# Designing an antibody Fv against a Streptomyces 4'-phosphopantetheinyl transferase family protein

Target sequence: PRPPPHGRPALRTPGVGTPGVHFSLSHSGGLVLVALAGAPVGVDVEGLATAQAVLSARSALHVAERDELTLLPAHERPAAFTRAWVRKEAYLKGLGTGLVRDPALDYVGTGPLPVAPAPDWTLRDVLVPAGYAAAVALRSA

Starting Fv, with heavy (H:) and light (L:) chains each numbered sequentially: VH: QVQLVQSGAEVKKPGSSVKVSCKASGYTVSSHAMHWVRQAPGQGLEWIGYIFTYEGETEYNQKFKDKATITADESTNTAYMELSSLRSEDTAVYYCARKEHDRDYWGQGTLVTVSS VL: DIQMTQSPSTLSASVGDRVTITCSASSSVPRLHWYQQKPGKAPKLLIYTIIFLASGVPARFSGSGSGTEFTLTISSLQPDDFATYYCHQAKNGVVTFGQGTKVEVK

Every structure and binding outcome here is a computed prediction, not a measurement.

## CDR-H3 and CDR-L2

The first design changes H:histidine 101 to arginine, and predicted affinity is far lower. The histidine hydrogen-bonds to target Glu89 and the Gly98 backbone, and also packs against target Leu92 and Leu99. The arginine version yields no reliable bound structure, so contacts cannot explain the drop. The starting sequence remains the working design.

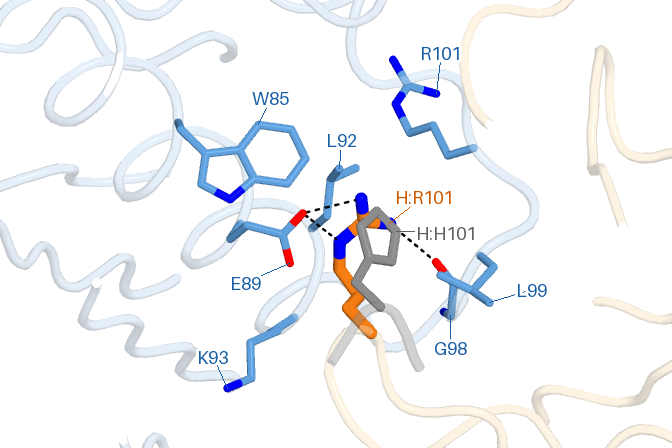
H:histidine 101 (gray) to arginine (orange), with target residues including Glu89, Gly98 and Leu99 in blue. Throughout, dashed lines are the polar contacts of just the one model drawn; the text follows the consensus of the predictions, so the two can differ.

Changing L:isoleucine 51 to proline is expected to reduce affinity. Isoleucine rests against Ala53 in a target helix. Proline restricts the backbone and may distort CDR-L2, but the modelled complex is too uncertain to show this. Isoleucine stays.

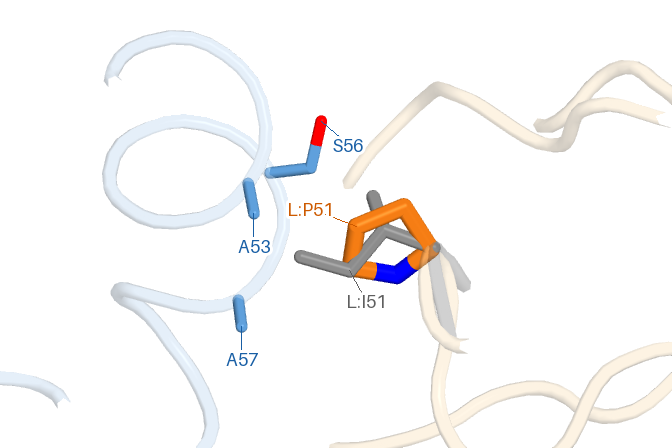
L:isoleucine 51 to proline, beside target Ala53, Ser56 and Ala57.

The next design pairs H:lysine 99 to leucine with H:glutamate 100 to aspartate, and it is predicted to bind better. Where the lysine only grazes the target, H:Leu99 makes a backbone-to-backbone hydrogen bond with target Leu99. Position 100 stays peripheral.

The pose also shifts: L:Pro30 meets target Asp102 and L:Arg31 packs against target Leu99, while H:Arg103 leaves target Leu25 and L:Gly93 loses its backbone bond to target Val100. The gain may reflect this reseating, and neither change can be credited alone. Both enter the working design.

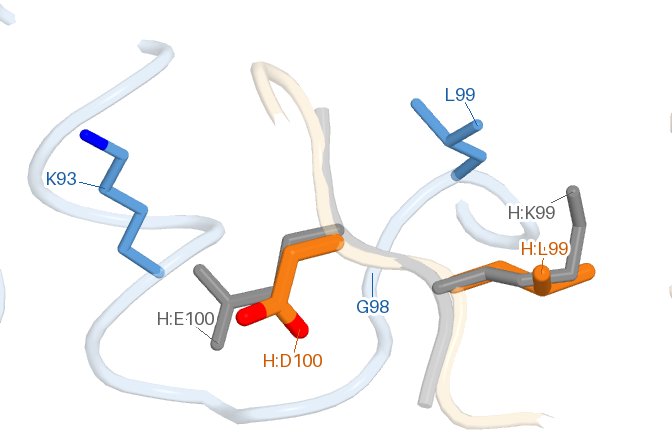
H:lysine 99 to leucine and H:glutamate 100 to aspartate, near target Lys93, Gly98 and Leu99.

## CDR-H1 and the light-chain loops

Four changes now come together: H:serine 31 to aspartate, H:histidine 32 to tyrosine, L:arginine 31 to tyrosine and L:isoleucine 51 to phenylalanine. The design comes out far behind in the prediction. Beforehand, H:His32 lies against target Gly96, L:Arg31 hydrogen-bonds to the backbone of target Leu99 and Arg101, and L:Ile51 touches target Ala53. No dependable pose emerges afterward, and the cause cannot be isolated. None is kept.

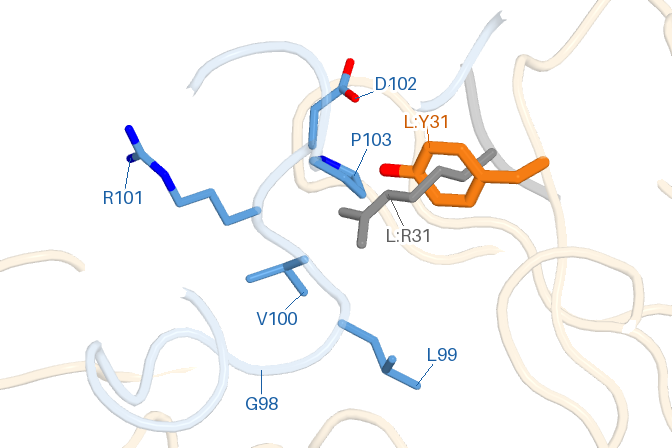
L:arginine 31 to tyrosine, beside the target stretch from Gly98 to Pro103.

With L:proline 30 to serine, predicted affinity is about the same. Either residue hydrogen-bonds through its backbone to target Ser59. Serine gives up the packing against target Asp102, while L:Ser55 gains a hydrogen bond to target His27, perhaps in compensation. The working design retains proline.

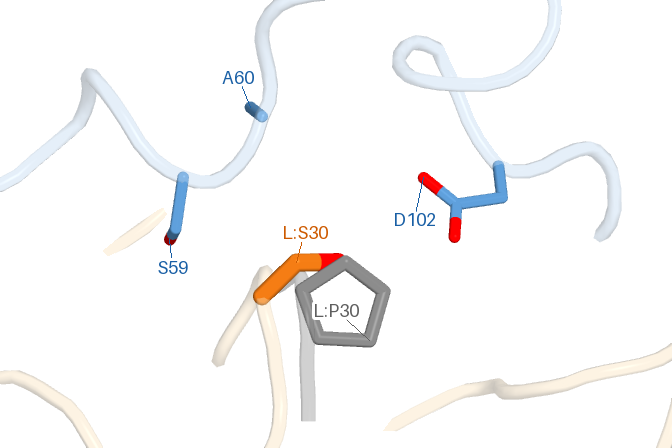
L:proline 30 to serine, near target Ser59, Ala60 and Asp102.

At the same position, L:proline 30 to asparagine is favored by the calculation. Asparagine packs against target Ser59 and hydrogen-bonds to both that residue's backbone and target Asp102. Its amide plausibly bridges a gap that serine is too short to span. Packing adjusts elsewhere too, with H:His101 reaching target Pro103 and L:Ile51 reaching target Ala57. L:Asn30 is carried forward.

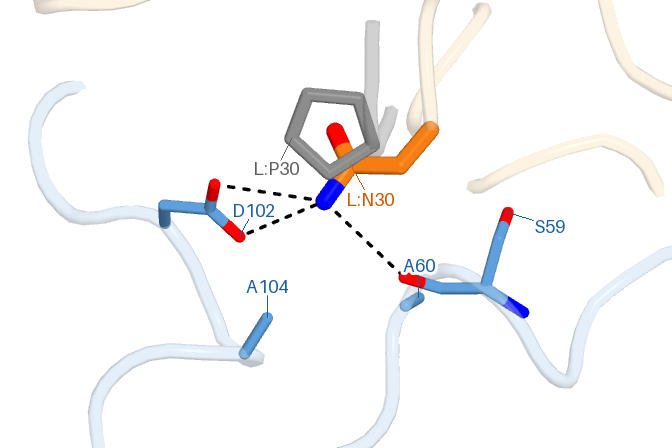
L:proline 30 to asparagine, with target Ser59, Ala60, Asp102 and Ala104.

Combining L:arginine 31 to proline with L:isoleucine 51 to phenylalanine lowers predicted affinity. Proline still packs against target Asp102 and Pro103 but lacks arginine's hydrogen bonds to the target backbone. Phenylalanine sits on target Ser56 and Ala57, away from Ala53. The pose shifts, breaking the salt bridge from H:Asp102 to target Lys93 and forming one from H:Glu55 to target Arg139. Either change could be responsible, and both are dropped.

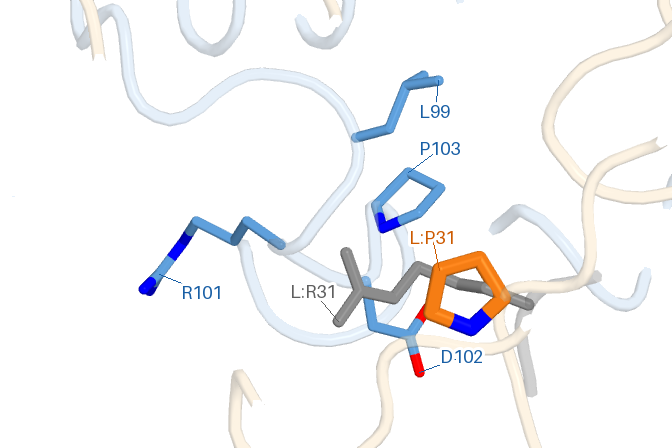
L:arginine 31 to proline, with the old binder laid onto the new pose near target Leu99, Arg101, Asp102 and Pro103.

## The target's helices and the loop around its Leu99

Another design makes four changes: H:histidine 101 to threonine, L:isoleucine 51 to valine, L:phenylalanine 52 to valine and L:serine 55 to asparagine. It is predicted to bind worse. Threonine keeps the hydrogen bond to target Glu89 but loses the one to Gly98. L:Val51 holds only target Ala53, and L:Asn55 touches target His27 without serine's hydrogen bond. L:Val52 scarcely reaches the surface that phenylalanine covers at target Glu46, Phe81 and Trp85. Lost packing and hydrogen bonds may both contribute, and the working design stands.

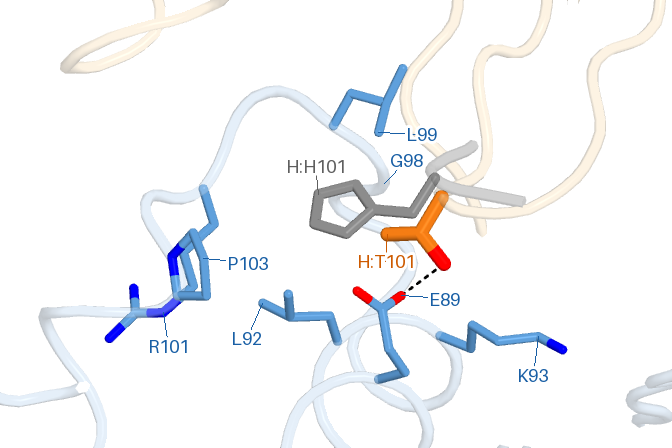
H:histidine 101 to threonine, among target residues including Glu89, Gly98, Leu99 and Pro103.

Pairing L:arginine 31 to tyrosine with L:isoleucine 51 to valine is expected to enhance affinity. Tyrosine lies against target Asp102 and Pro103 without arginine's hydrogen bonds, and valine keeps target Ala53 while releasing Ala57. These local contacts do not readily explain a gain, although aromatic rings often pack well against proline.

Contacts gained farther away may matter: H:Tyr54 meets target Pro40, H:Glu55 forms a salt bridge with target Arg139, and L:Ala90 touches target Val100. The two changes join the working design as a pair.

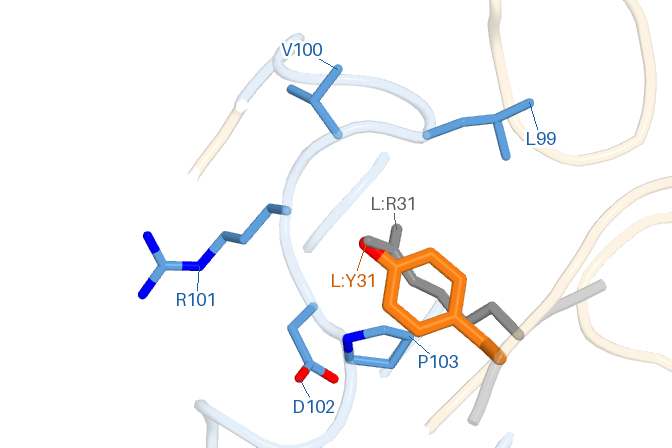
L:arginine 31 to tyrosine, alongside target Leu99 through Pro103.

Next, H:methionine 34 to leucine accompanies H:histidine 101 to arginine, and the prediction is essentially level. Neither residue at position 34 makes lasting contact with the target. Arginine forms a salt bridge with target Glu89, preserves the bond to the Gly98 backbone and adds packing against target Leu92 and Lys93. The pair is not adopted.

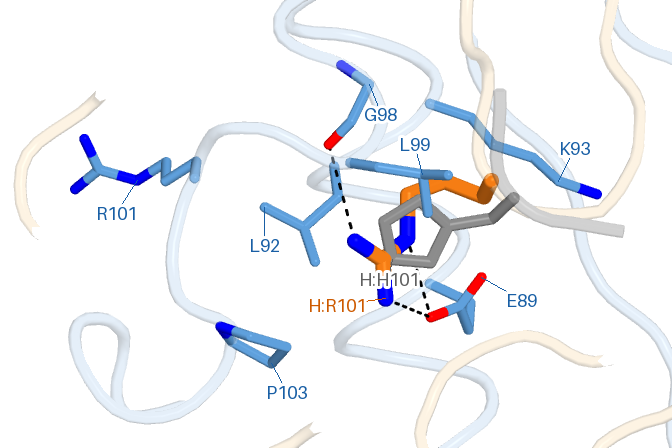
H:histidine 101 to arginine, with target residues including Glu89, Leu92, Lys93 and Gly98.

On its own, H:histidine 101 to arginine also leaves predicted affinity about unchanged, so histidine stays. The same salt bridge and packing appear, perhaps offset by the cost of burying a flexible, charged side chain. This change is strongly disfavored by the calculation in the starting sequence, so its effect evidently depends on the rest of the binder.

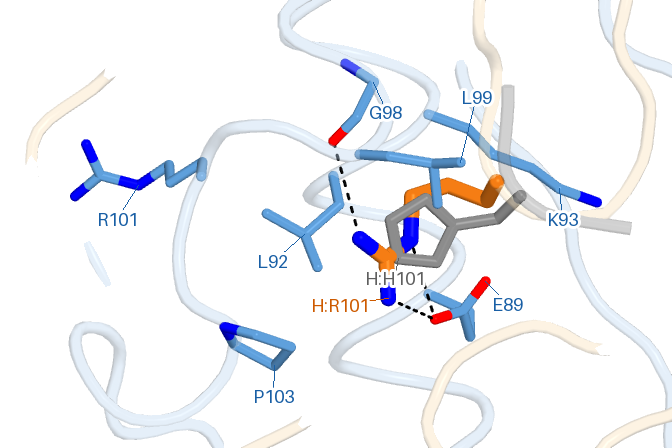
H:histidine 101 to arginine, beside target Glu89, Gly98, Leu99 and their neighbors.

A design with H:tyrosine 27 to histidine and L:tyrosine 31 to glycine comes out behind in the prediction. H:Tyr27 only brushes target Phe23, whereas L:Tyr31 packs against target Asp102 and Pro103. Neither replacement holds a steady contact. Losing the light-chain ring seems the likelier cause, though it is not tested alone. Both tyrosines remain.

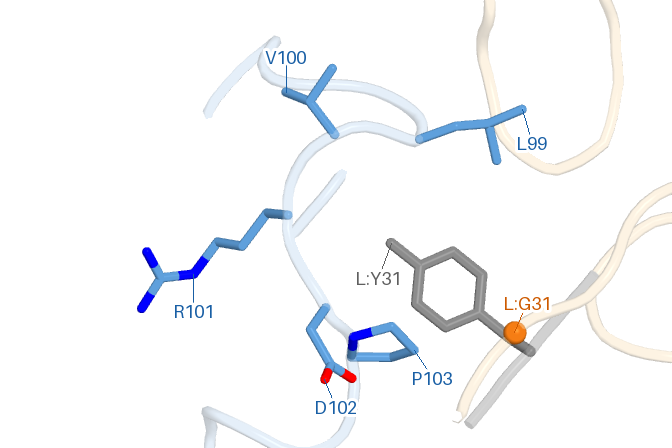
L:tyrosine 31 to glycine, near target residues including Asp102 and Pro103.

After the change of L:valine 51 to asparagine, predicted affinity is far lower. Valine packs against target Ala53, while asparagine merely skims that helix. The two are similar in size, which suggests that a polar amide is a poor partner for alanine's methyl group. Valine is retained.

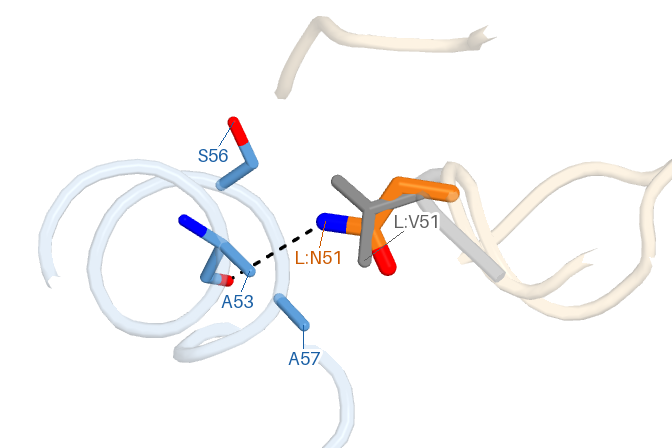
L:valine 51 to asparagine, facing target Ala53, Ser56 and Ala57.

## CDR-H1 and its partners across the interface

The following design combines H:alanine 33 to valine, H:histidine 101 to arginine, L:alanine 90 to serine and L:glycine 93 to lysine. Predicted affinity is higher. H:Val33 keeps the backbone bond to target Gly96 and adds packing against Thr97. L:Ser90 replaces packing against target Val100 with a hydrogen bond to its backbone. H:Arg101 again pairs with target Glu89, and L:Lys93, like glycine, hardly engages the target.

Since arginine alone is neutral in this background, the new contacts of H:Val33 and L:Ser90 are plausible contributors, but neither is isolated. All four changes enter the working design.

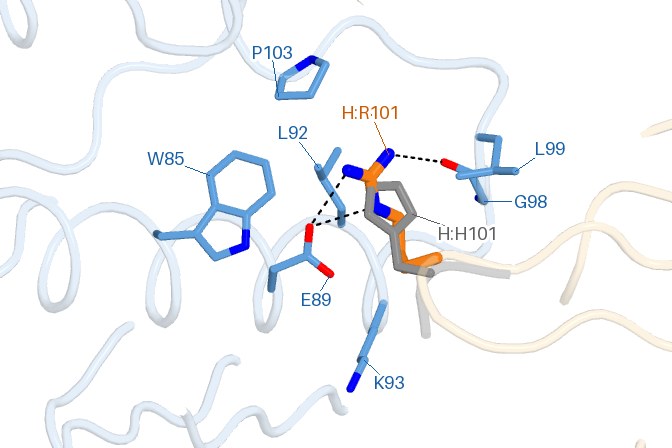
H:histidine 101 to arginine, amid target residues including Trp85, Glu89, Leu92 and Lys93.

Changing H:threonine 28 to methionine together with L:isoleucine 50 to threonine makes little difference to predicted affinity. The heavy-chain position has no lasting target contact, and the light-chain position only grazes target Ser56 with either residue. Both probably lie too far toward the rim to matter much, and neither change is kept.

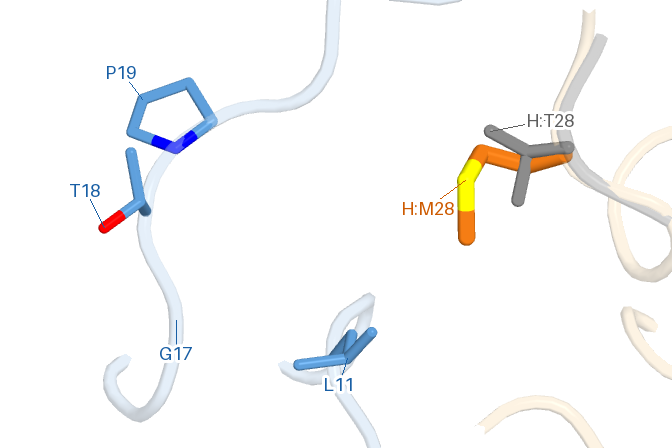
H:threonine 28 to methionine, with target Leu11, Gly17, Thr18 and Pro19.

## The whole interface

The best design overall, predicted to bind far better than the start and modelled with a confident interface, is: VH: QVQLVQSGAEVKKPGSSVKVSCKASGYTVSSHVMHWVRQAPGQGLEWIGYIFTYEGETEYNQKFKDKATITADESTNTAYMELSSLRSEDTAVYYCARLDRDRDYWGQGTLVTVSS VL: DIQMTQSPSTLSASVGDRVTITCSASSSVNYLHWYQQKPGKAPKLLIYTIVFLASGVPARFSGSGSGTEFTLTISSLQPDDFATYYCHQSKNKVVTFGQGTKVEVK

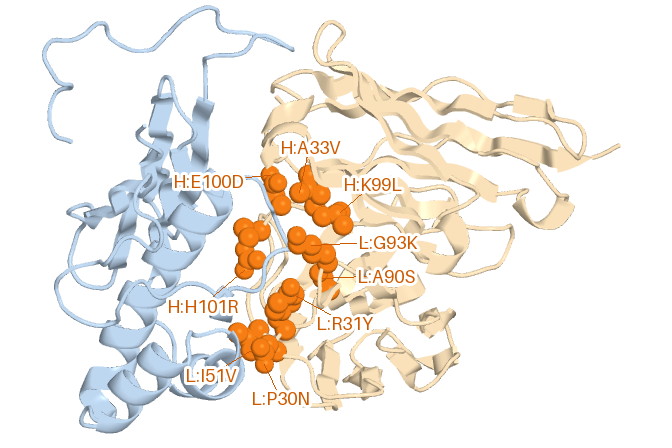
The final complex, with the target pale blue, the binder pale orange and side chains that differ from the start as orange spheres.

The predictions favor a binder that follows the target loop from Gly96 to Pro103. H:Val33, H:Leu99, H:Arg101 and L:Ser90 hydrogen-bond to its backbone, while the rings of H:Tyr50, H:Phe52 and L:Tyr31 pack against it. At L:30, the calculation prefers asparagine, whose reach links target Ser59 and Asp102.

Along the target helices, the favored designs place a small or medium branched hydrophobic residue at L:51 against target Ala53, an aromatic ring at L:52 against target Phe81 and Trp85, and an acid at H:102 opposite target Lys93. H:101 suits a side chain that bonds to both target Glu89 and the Gly98 backbone: histidine, or arginine in a compatible background.

The clearest things to avoid, by these predictions, are asparagine and proline at L:51. Phenylalanine there, glycine or proline at L:31, valine at L:52 and threonine at H:101 appear only in disfavored combinations, so the evidence against each is weaker.